Nanobody substitutions against a Bacillaceae pullulanase

Target, pullulanase from Bacillaceae: MNIIEATIEKLDDPFGILTGDRYEIFLMLDVDQDDDLFSENGMMLKLIVVVEQSNYKIAQYDFIEKSTEKIVDFALDEEEKEPVLSYCKKLIAVEESEKSEMN

Starting nanobody, numbered sequentially along the chain: QVQLQESGGGLVQPGGSLRLSCAASGFPLRFYYMSWVRQAPGEGREWVSGITGRRGKKDYADSVKGRFTIARDNVKNTLYLLMDSLKSDDTAVYYCAKQSYTLDNGELKRRISWGQGTQVTVSS

In silico complex, binder last:
């Protein structure tokens, strides 16, 4: 599973009722044609990542076809979760450092 | 292949209105931070407005708040800038921009894709 492009958006909590910061992340995937995850419509991984005091966790994820946005019934293997989370940590770090013009 | 094509610019009198369009191809724009950036002759580029990916949260430079509206049409895969109450200071080339992140040689980098621009001229 090869991640070729990503997007990130910090989710608002205007009432301050959620614990930790939450981010919606899309990872655009390059999948080999012989992989069961392959789709001619493209594939991406949608994630909600929660950050509490430097602890990161994937709260939710879905595999989604890029062009149709249809959810595909696949799951991350345990050995896939750590590289995915590591990528998300890097994204969150860059987004937070570049979030305001004061950066 | 990612392509952004701006249109809708032109000559308009002060107080007039224009609608700019940015047709996107090669990607579904609804997942990306999209923005309008303008450049007057001899000036640097100035961010005008942006809209976040799936949430669609809109933001504006102070100089255009209340006069400009960013919008998108996910079916047509097109970004818009609705400009009202135009002033001579709004004269510029207006660019559409797509922002994402890529991992390049182990380093995460911000990537910006630009259109060719459309000229807006506000003159009496």
């Amino acid at each position: 599973m090869n991640i070729i492009e990503a997007t990130i958006e910090k989710l608002d909590d205007p009432f301050g009722i959620l614990t930790g910061d939450r981010y919606e992340i899309f990872l655009m995937l390059d999948v080999d044609q012989d992989d069961d995850l392959f789709s001619e419509n493209g594939m991406m991984l949608k994630l909600i990542v929660v950050v509490e005091q430097s602890n990161y966790k994937i709260a939710q994820y879905d595999f989604i076809e890029k062009s149709t946005e249809k959810i595909v019934d696949f799951a991350l293997d345990e050995e896939e979760k750590e590289p995915v989370l590591s990528y998300c940590k890097k994204l969150i770090a860059v987004e937070e450092s570049e979030k305001s013009e004061m950066n | 292949q990612v392509q952004l094509q701006e249109s809708g610019g032109g000559l308009v009198q002060p107080g007039g209105s224009l609608r700019l369009s940015c047709a996107a191809s090669g990607f579904p724009l609804r997942f990306y931070y999209m923005s309008w950036v303008r450049q007057a002759p001899g000036e640097g580029r100035e961010w005008v407005s942006g809209i976040t990916g799936r949430r669609g949260k809109k933001d504006y430079a102070d100089s255009v708040k209340g006069r400009f509206t960013i919008a998108r049409d996910n079916v047509k895969n097109t970004l818009y800038l609705l400009m009202d109450s135009l002033k001579s200071d709004d004269t510029a080339v207006y660019y559409c921009a797509k922002q994402s992140y890529t991992l390049d040689n182990g380093e995460l980098k911000r990537r910006i894709s630009w259109g060719q621009g459309t000229q807006v001229t506000v003159s009496s």

All structures and binding outcomes here are computed predictions, with no experiment behind them.

Step 1 logs R30H, R55H, K98H and S100I. Predicted affinity for the target: much worse, so the starting design remains the baseline. The binder's Arg30 and Lys98 form salt bridges to target Glu69 and Glu5, whereas His30 offers only a hydrogen bond and His98 no lasting contact. Ile100 cannot hydrogen-bond to target Glu5 as serine does, and His55 trades a backbone bond to target Glu9 for a bond to Glu24. Losing charged and polar partners for these glutamates is a plausible cost.

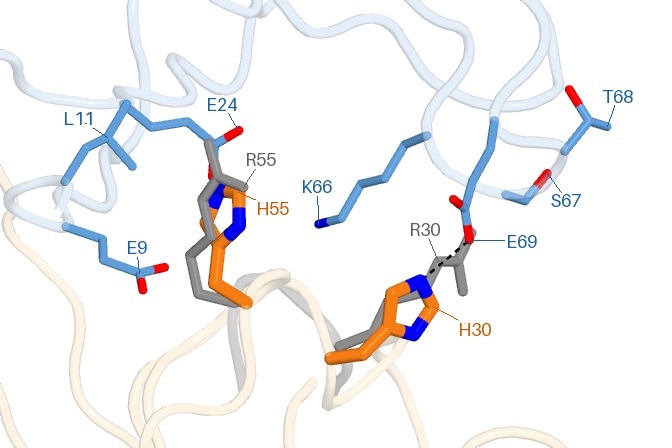
R55H and R30H, old side chains gray and new ones orange, with target Glu9, Leu11, Glu24 and Glu69 in blue. Throughout, dashed lines are the polar contacts of just the one model drawn; a bond that most other predictions lack is treated as absent in the text.

In step 2, what F31I and Y32N produce is far weaker predicted binding. Ile31 keeps the backbone hydrogen bond to target Thr7 and the packing against Phe26, but exchanges Met44 and Glu69 for Met28. Asn32 only grazes target Thr7, where tyrosine also covers Met28 and bonds to Glu5. The smaller side chains probably underfill this partly hydrophobic surface.

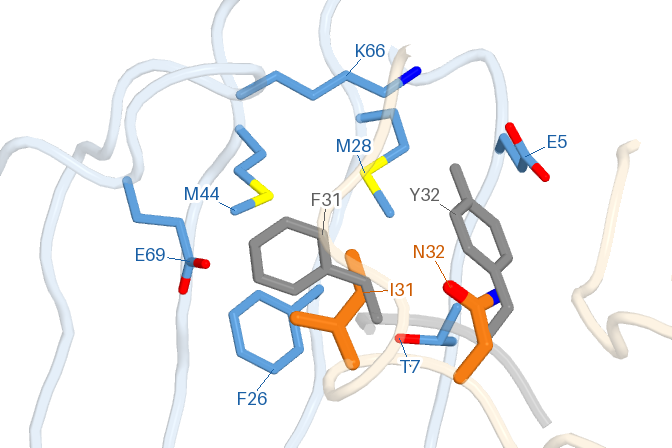
F31I and Y32N beside target Glu5, Thr7, Phe26 and Met28.

At step 3, R30G, Y32V, T52V and S100G are expected to weaken the complex severely. The original side chains bond to target Glu69, Glu5 and Glu9, and none of the replacements has a polar group to take over. The binder cannot be placed reliably, so its new contacts are unknown.

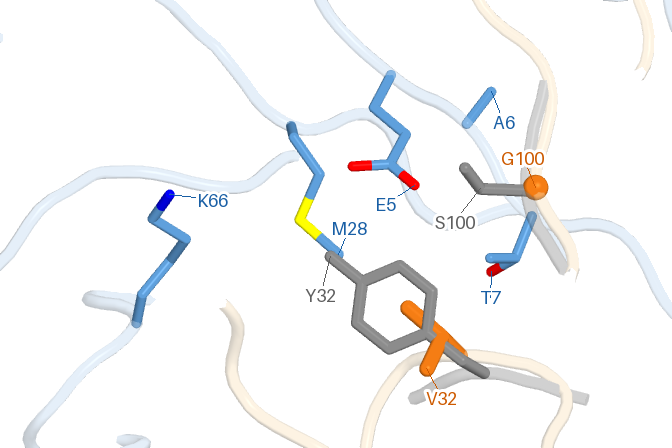
Y32V and S100G with target Glu5, Ala6, Thr7 and Met28.

Where Y32R and G106N are made, in step 4, predicted affinity falls steeply. No dependable bound arrangement emerges. In the baseline, Gly106 only brushes target Lys90 while Tyr32 lies across target Glu5, Thr7 and Met28, which makes the lost ring the likelier cause, though it is not tested alone.

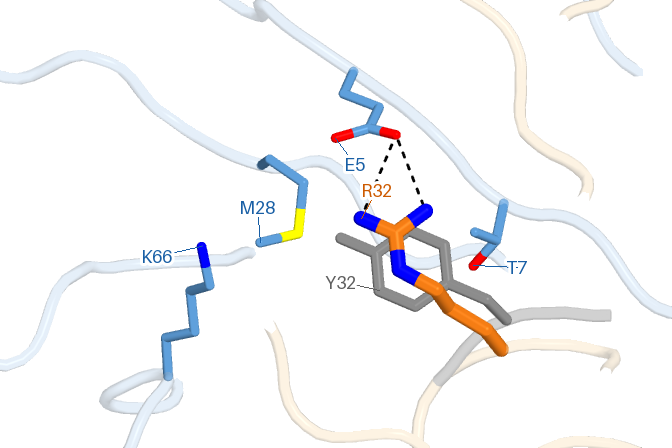
Y32R with target Glu5, Thr7, Met28 and Lys66.

Step 5 logs Y32F, K98H, S100Y and Y101K. Predicted affinity: much worse. The binding geometry is too uncertain to read, leaving only the old contacts as a guide. Binder Tyr32, Lys98 and Ser100 all bond to target Glu5 and are replaced together. Y101K also puts a charge where a ring rests on the target's hydrophobic Ile8, Leu91 and Val94.

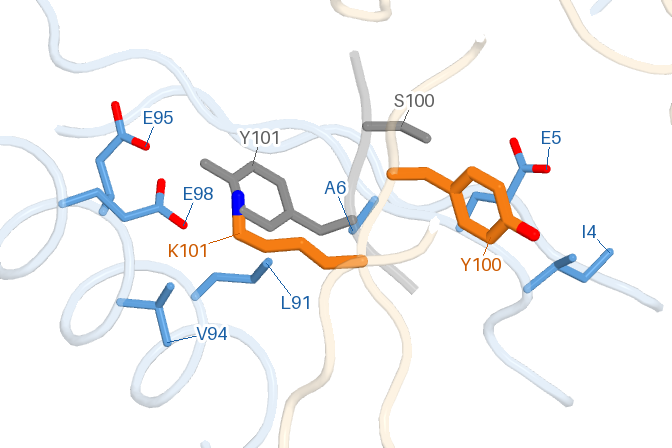
Y101K and S100Y with target Glu5, Ala6, Leu91 and Val94.

What Y101F and L108I produce in step 6 is tighter predicted binding, and this design becomes the baseline. Phe101 gives up the hydroxyl's bond to target Glu95, keeps the backbone pairing with Ala6 and the hydrophobic contacts, and now packs against Ala6 too. Ile108 touches the same target helix residues as leucine, while binder Arg30 gains bonds to the backbone of target Lys66 and Ser67. A fully nonpolar ring may suit position 101 better, but either substitution could be responsible.

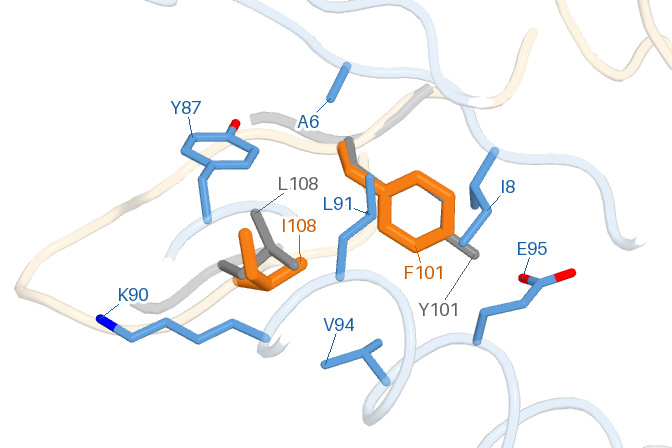
Y101F and L108I beside target Ala6, Ile8, Tyr87, Leu91 and Val94.

At step 7, P28I and R110P are expected to weaken the complex greatly. Ile28 reaches target Ser67 as well as Lys66, but nearby binder Arg30 loses its bonds to their backbone. Pro110 drops the salt bridge to target Glu98, and binder Phe101 no longer packs against target Ala6. Moving prolines in or out may reshape either loop, and the effects cannot be separated here.

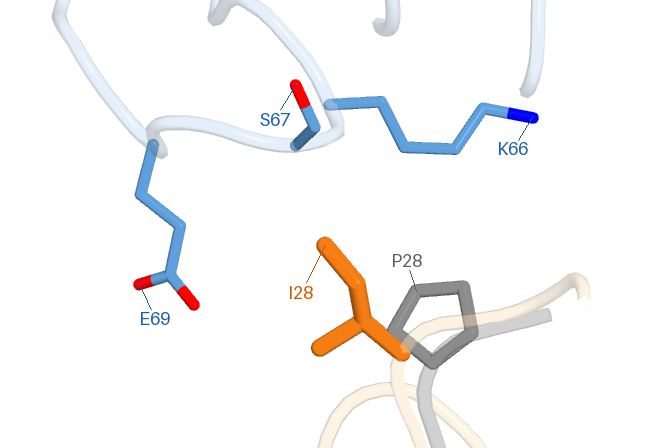
P28I near target Lys66, Ser67 and Glu69.

Where step 8 makes R30H, R54M, K57H and T102V, predicted affinity is roughly preserved, and the baseline stays. Salt bridges to target Glu69 and Asp12 disappear, yet His30 hydrogen-bonds to Glu69 and Met54 still rests on target Phe26. His57 and Val102 make only glancing contact. These salt bridges appear dispensable, perhaps because exposed charges are already well satisfied by water.

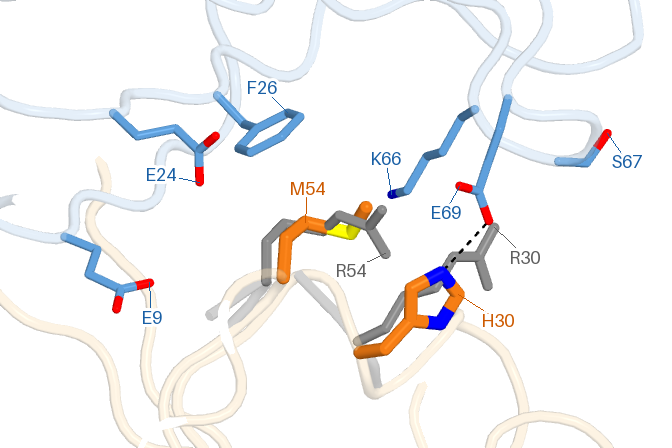
R54M and R30H near target Glu24, Phe26 and Glu69.

Step 9 logs S100G, F101V, L103F and R110T. Computed affinity: much worse. Val101 retains the backbone pairing with target Ala6 but packs only against Leu91, leaving Ile8 and Val94. Gly100 loses the bond to target Glu5, and Thr110 the bridge to target Glu98. Phe103 spreads onto target Ile3, Ala6 and Leu91 without rescuing the design. Valine is plausibly too short to replace the ring.

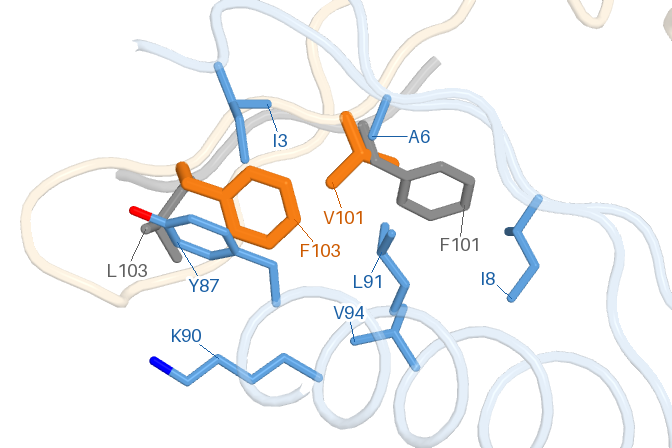
F101V and L103F beside target Ile3, Ala6, Ile8, Tyr87 and Leu91.

In step 10, R55Y, T102V, L103E and R110P produce tighter modelled binding, and all are carried into the new baseline. Tyr55 replaces a salt bridge to target Glu24 with packing and a hydrogen bond, while still covering Glu9 and Leu11. Val102 settles against target Glu5. Glu103 stays on target Tyr87 and adds a salt bridge to Lys90, a basic spot on a largely acidic surface. Pro110 again forfeits the bridge to target Glu98, so that loss is tolerable in this company.

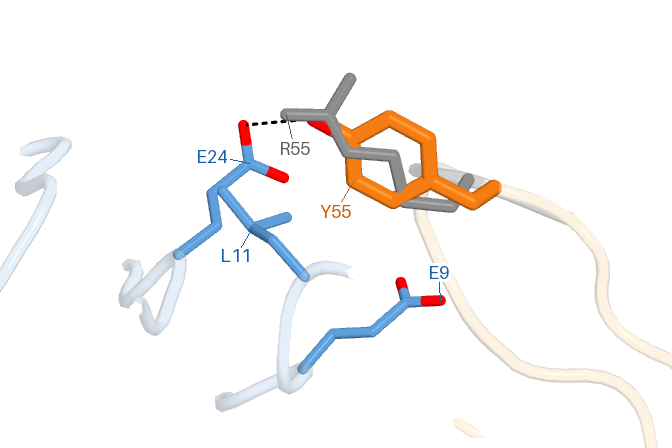
R55Y beside target Glu9, Leu11 and Glu24.

At step 11, R30W, Y32H, K57E and K98G are expected to weaken the complex sharply. His32 still bonds to target Glu5 but lacks tyrosine's packing, and Gly98 removes the salt bridge to that glutamate. Glu57 puts a negative charge beside target Asp12, where lysine pairs with Asp12 and Glu9. Trp30 adds packing against target Phe26 and Met44, apparently too little to offset the losses and the repulsion.

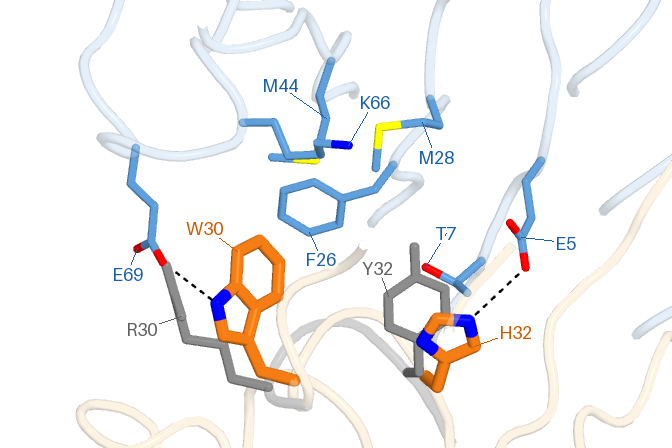
Y32H and R30W with target Glu5, Phe26, Met44 and Glu69.

Where R54Y, K57V, F101Y and G106E are made, in step 12, predicted affinity slips. Tyr54 stays against target Glu24 and Phe26 but loses the bonds to Glu9 and Glu69, and Val57 cannot pair with target Glu9 or Asp12. Glu106 simply keeps the backbone bond to target Lys90. Tyr101 adds hydrogen bonds to target Glu95 and Glu98, so extra polar contacts there do not guarantee a better design.

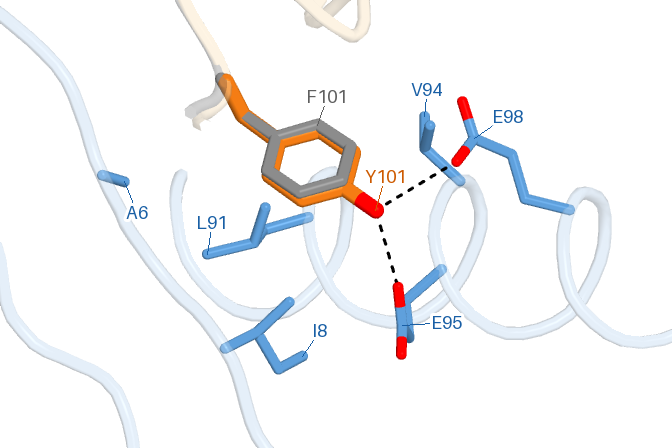
F101Y beside target Leu91, Val94, Glu95 and Glu98.

Step 13 logs R30H, Y32N, F101H and G106E. Predicted affinity: much worse. The model gives no trustworthy placement of the binder. Tyr32 on target Met28 and Phe101 on target Ile8, Leu91 and Val94 both give way to smaller, more polar residues, which probably undermines the packing of CDR1 and CDR3 at once.

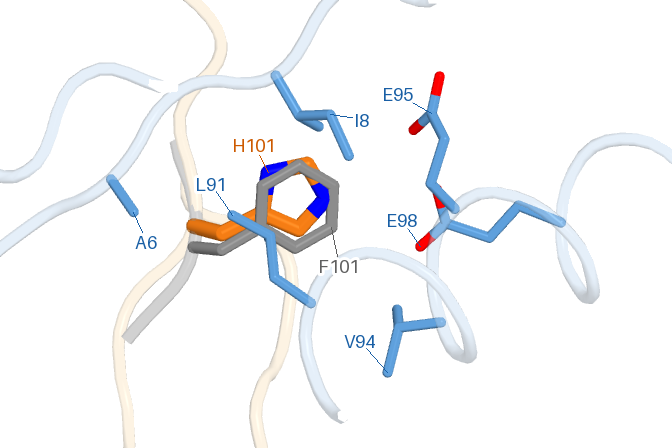
F101H with target Ala6, Ile8, Leu91 and Val94.

What T52Y, Y55T, F101M and E103F produce in step 14 is far weaker predicted binding. Tyr52 loses threonine's hydrogen bond to target Glu9, and binder Arg54 and Lys57 lose their bonds to it too. Thr55 bonds to target Glu9 but falls short of Leu11 and Glu24. Met101 misses target Ile8, and Phe103 trades the bridge to target Lys90 for wider packing. The damage may be shared between CDR2 and CDR3.

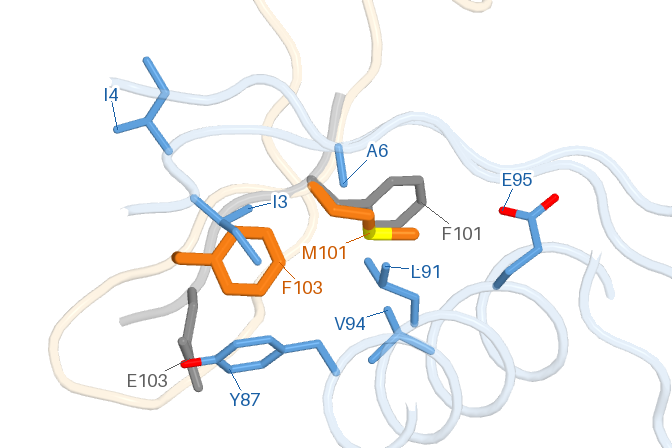
F101M and E103F near target Ile3, Ala6, Tyr87, Leu91 and Val94.

At step 15, R30G, F31M, G53K and S100Y are expected to weaken the complex greatly. Met31 reproduces phenylalanine's contacts, and Lys53 gains salt bridges to target Glu9 and Glu24. However, Gly30 leaves target Glu69, binder Arg54 loses target Phe26 and Glu69, and Tyr100 lacks serine's bond to target Glu5. The new lysine may win its contacts by crowding its neighbour.

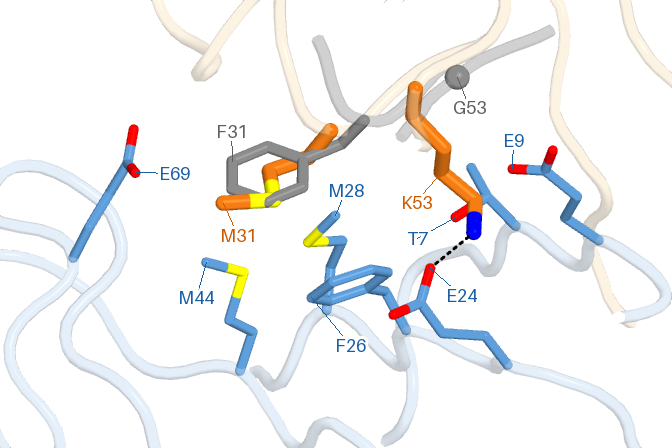
F31M and G53K beside target Thr7, Glu9, Glu24 and Phe26.

Where step 16 makes R30K and G53S, modelled affinity declines. Lys30 keeps arginine's packing and salt bridge with target Glu69. Ser53 gains a hydrogen bond to target Glu9 while binder Tyr55 loses its backbone bond to the same residue. This near-even exchange does not clearly explain the result.

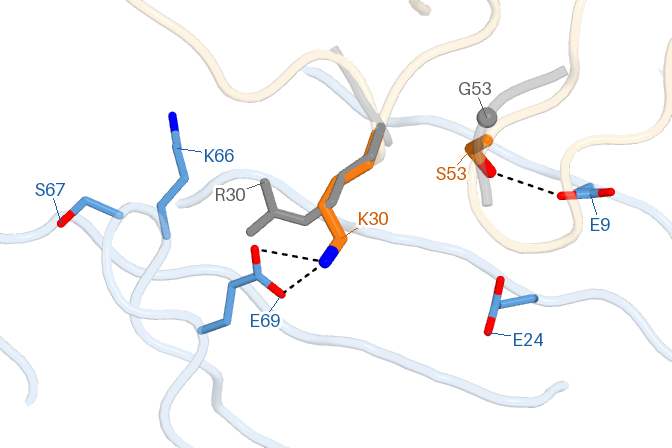
R30K and G53S with target Glu9, Glu24 and Glu69.

Step 17 logs G53K and R54N. Predicted affinity: worse. Lys53 lies along target Thr7, Ile8, Glu9 and Phe26 and pairs with Glu24, but binder Tyr55 loses its bond to that glutamate. Asn54 retains only the packing against target Glu24. Once more, a side chain at position 53 seems to displace existing contacts as it adds its own.

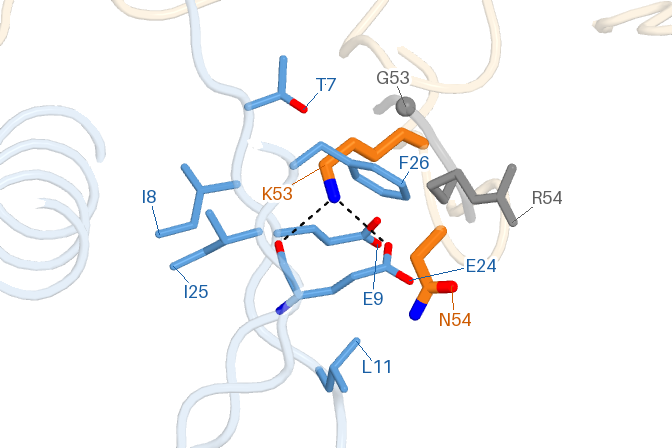
R54N and G53K beside target Thr7, Glu9, Glu24 and Phe26.

In step 18, Y55H, Q99K, S100G and E107Q produce tighter predicted binding, and the design becomes the baseline. Lys99 turns a hydrogen bond with target Glu98 into a salt bridge. His55 still covers target Glu9 and Leu11 and bonds to Glu24, though it lacks the backbone bond to Glu9. Gly100 gives up the bond to target Glu5, and position 107 has no stable contact before or after. The new bridge and a more positive CDR3 may suit the acidic target. His55 and Gly100 also occur in earlier losing designs, so a poor combination does not rule out each of its members.

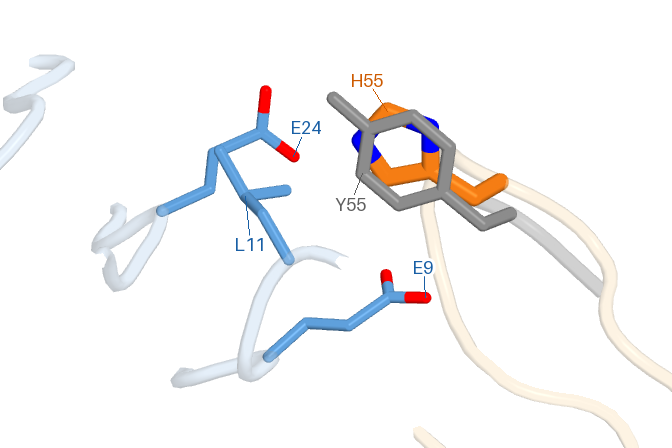
Y55H beside target Glu9, Leu11 and Glu24.

The step 18 design is the best overall and is predicted to bind far better than the start. It carries R55H, Q99K, S100G, Y101F, T102V, L103E, E107Q, L108I and R110P.

Final nanobody: QVQLQESGGGLVQPGGSLRLSCAASGFPLRFYYMSWVRQAPGEGREWVSGITGRHGKKDYADSVKGRFTIARDNVKNTLYLLMDSLKSDDTAVYYCAKKGFVEDNGQIKPRISWGQGTQVTVSS

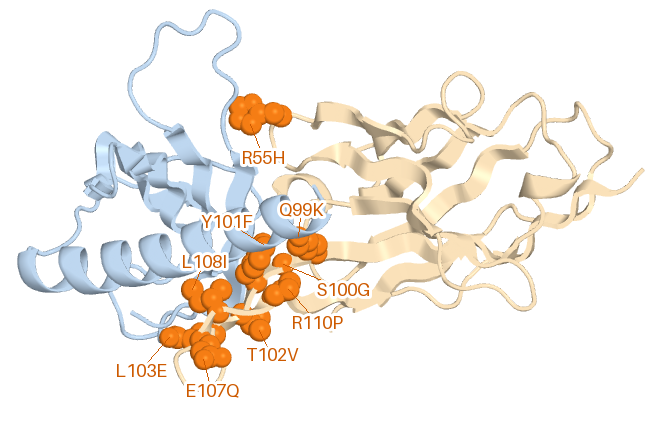
The final complex, with the target pale blue, the binder pale orange and side chains that differ from the start as orange spheres.

The predictions favor hydrophobic anchors surrounded by partners for the target's acids, although every step changes several residues and individual roles remain inferences. In CDR1, they favor Phe31 on target Phe26 and Met44, and Tyr32 on target Glu5, Thr7 and Met28. In CDR2, they favor Thr52 bonded to target Glu9, glycine at 53, and a hydrogen-bonding ring at 55 facing target Glu24. In CDR3, they favor Phe101 against target Ile8, Leu91 and Val94 with its backbone paired to Ala6, and an aliphatic residue at 108 on the target helix. Binder Lys98, Lys99 and Glu103 supply opposite charges for target Glu5, Glu98 and Lys90 respectively, while the positive charges at binder positions 30, 54, 57 and 110 can be spared in some combinations.

The predictions disfavor designs that replace the binder's Tyr32 or Lys98, put a smaller or more polar residue at 101, add bulk at 100 or a side chain at 53, or place an acid at 57 beside target Asp12.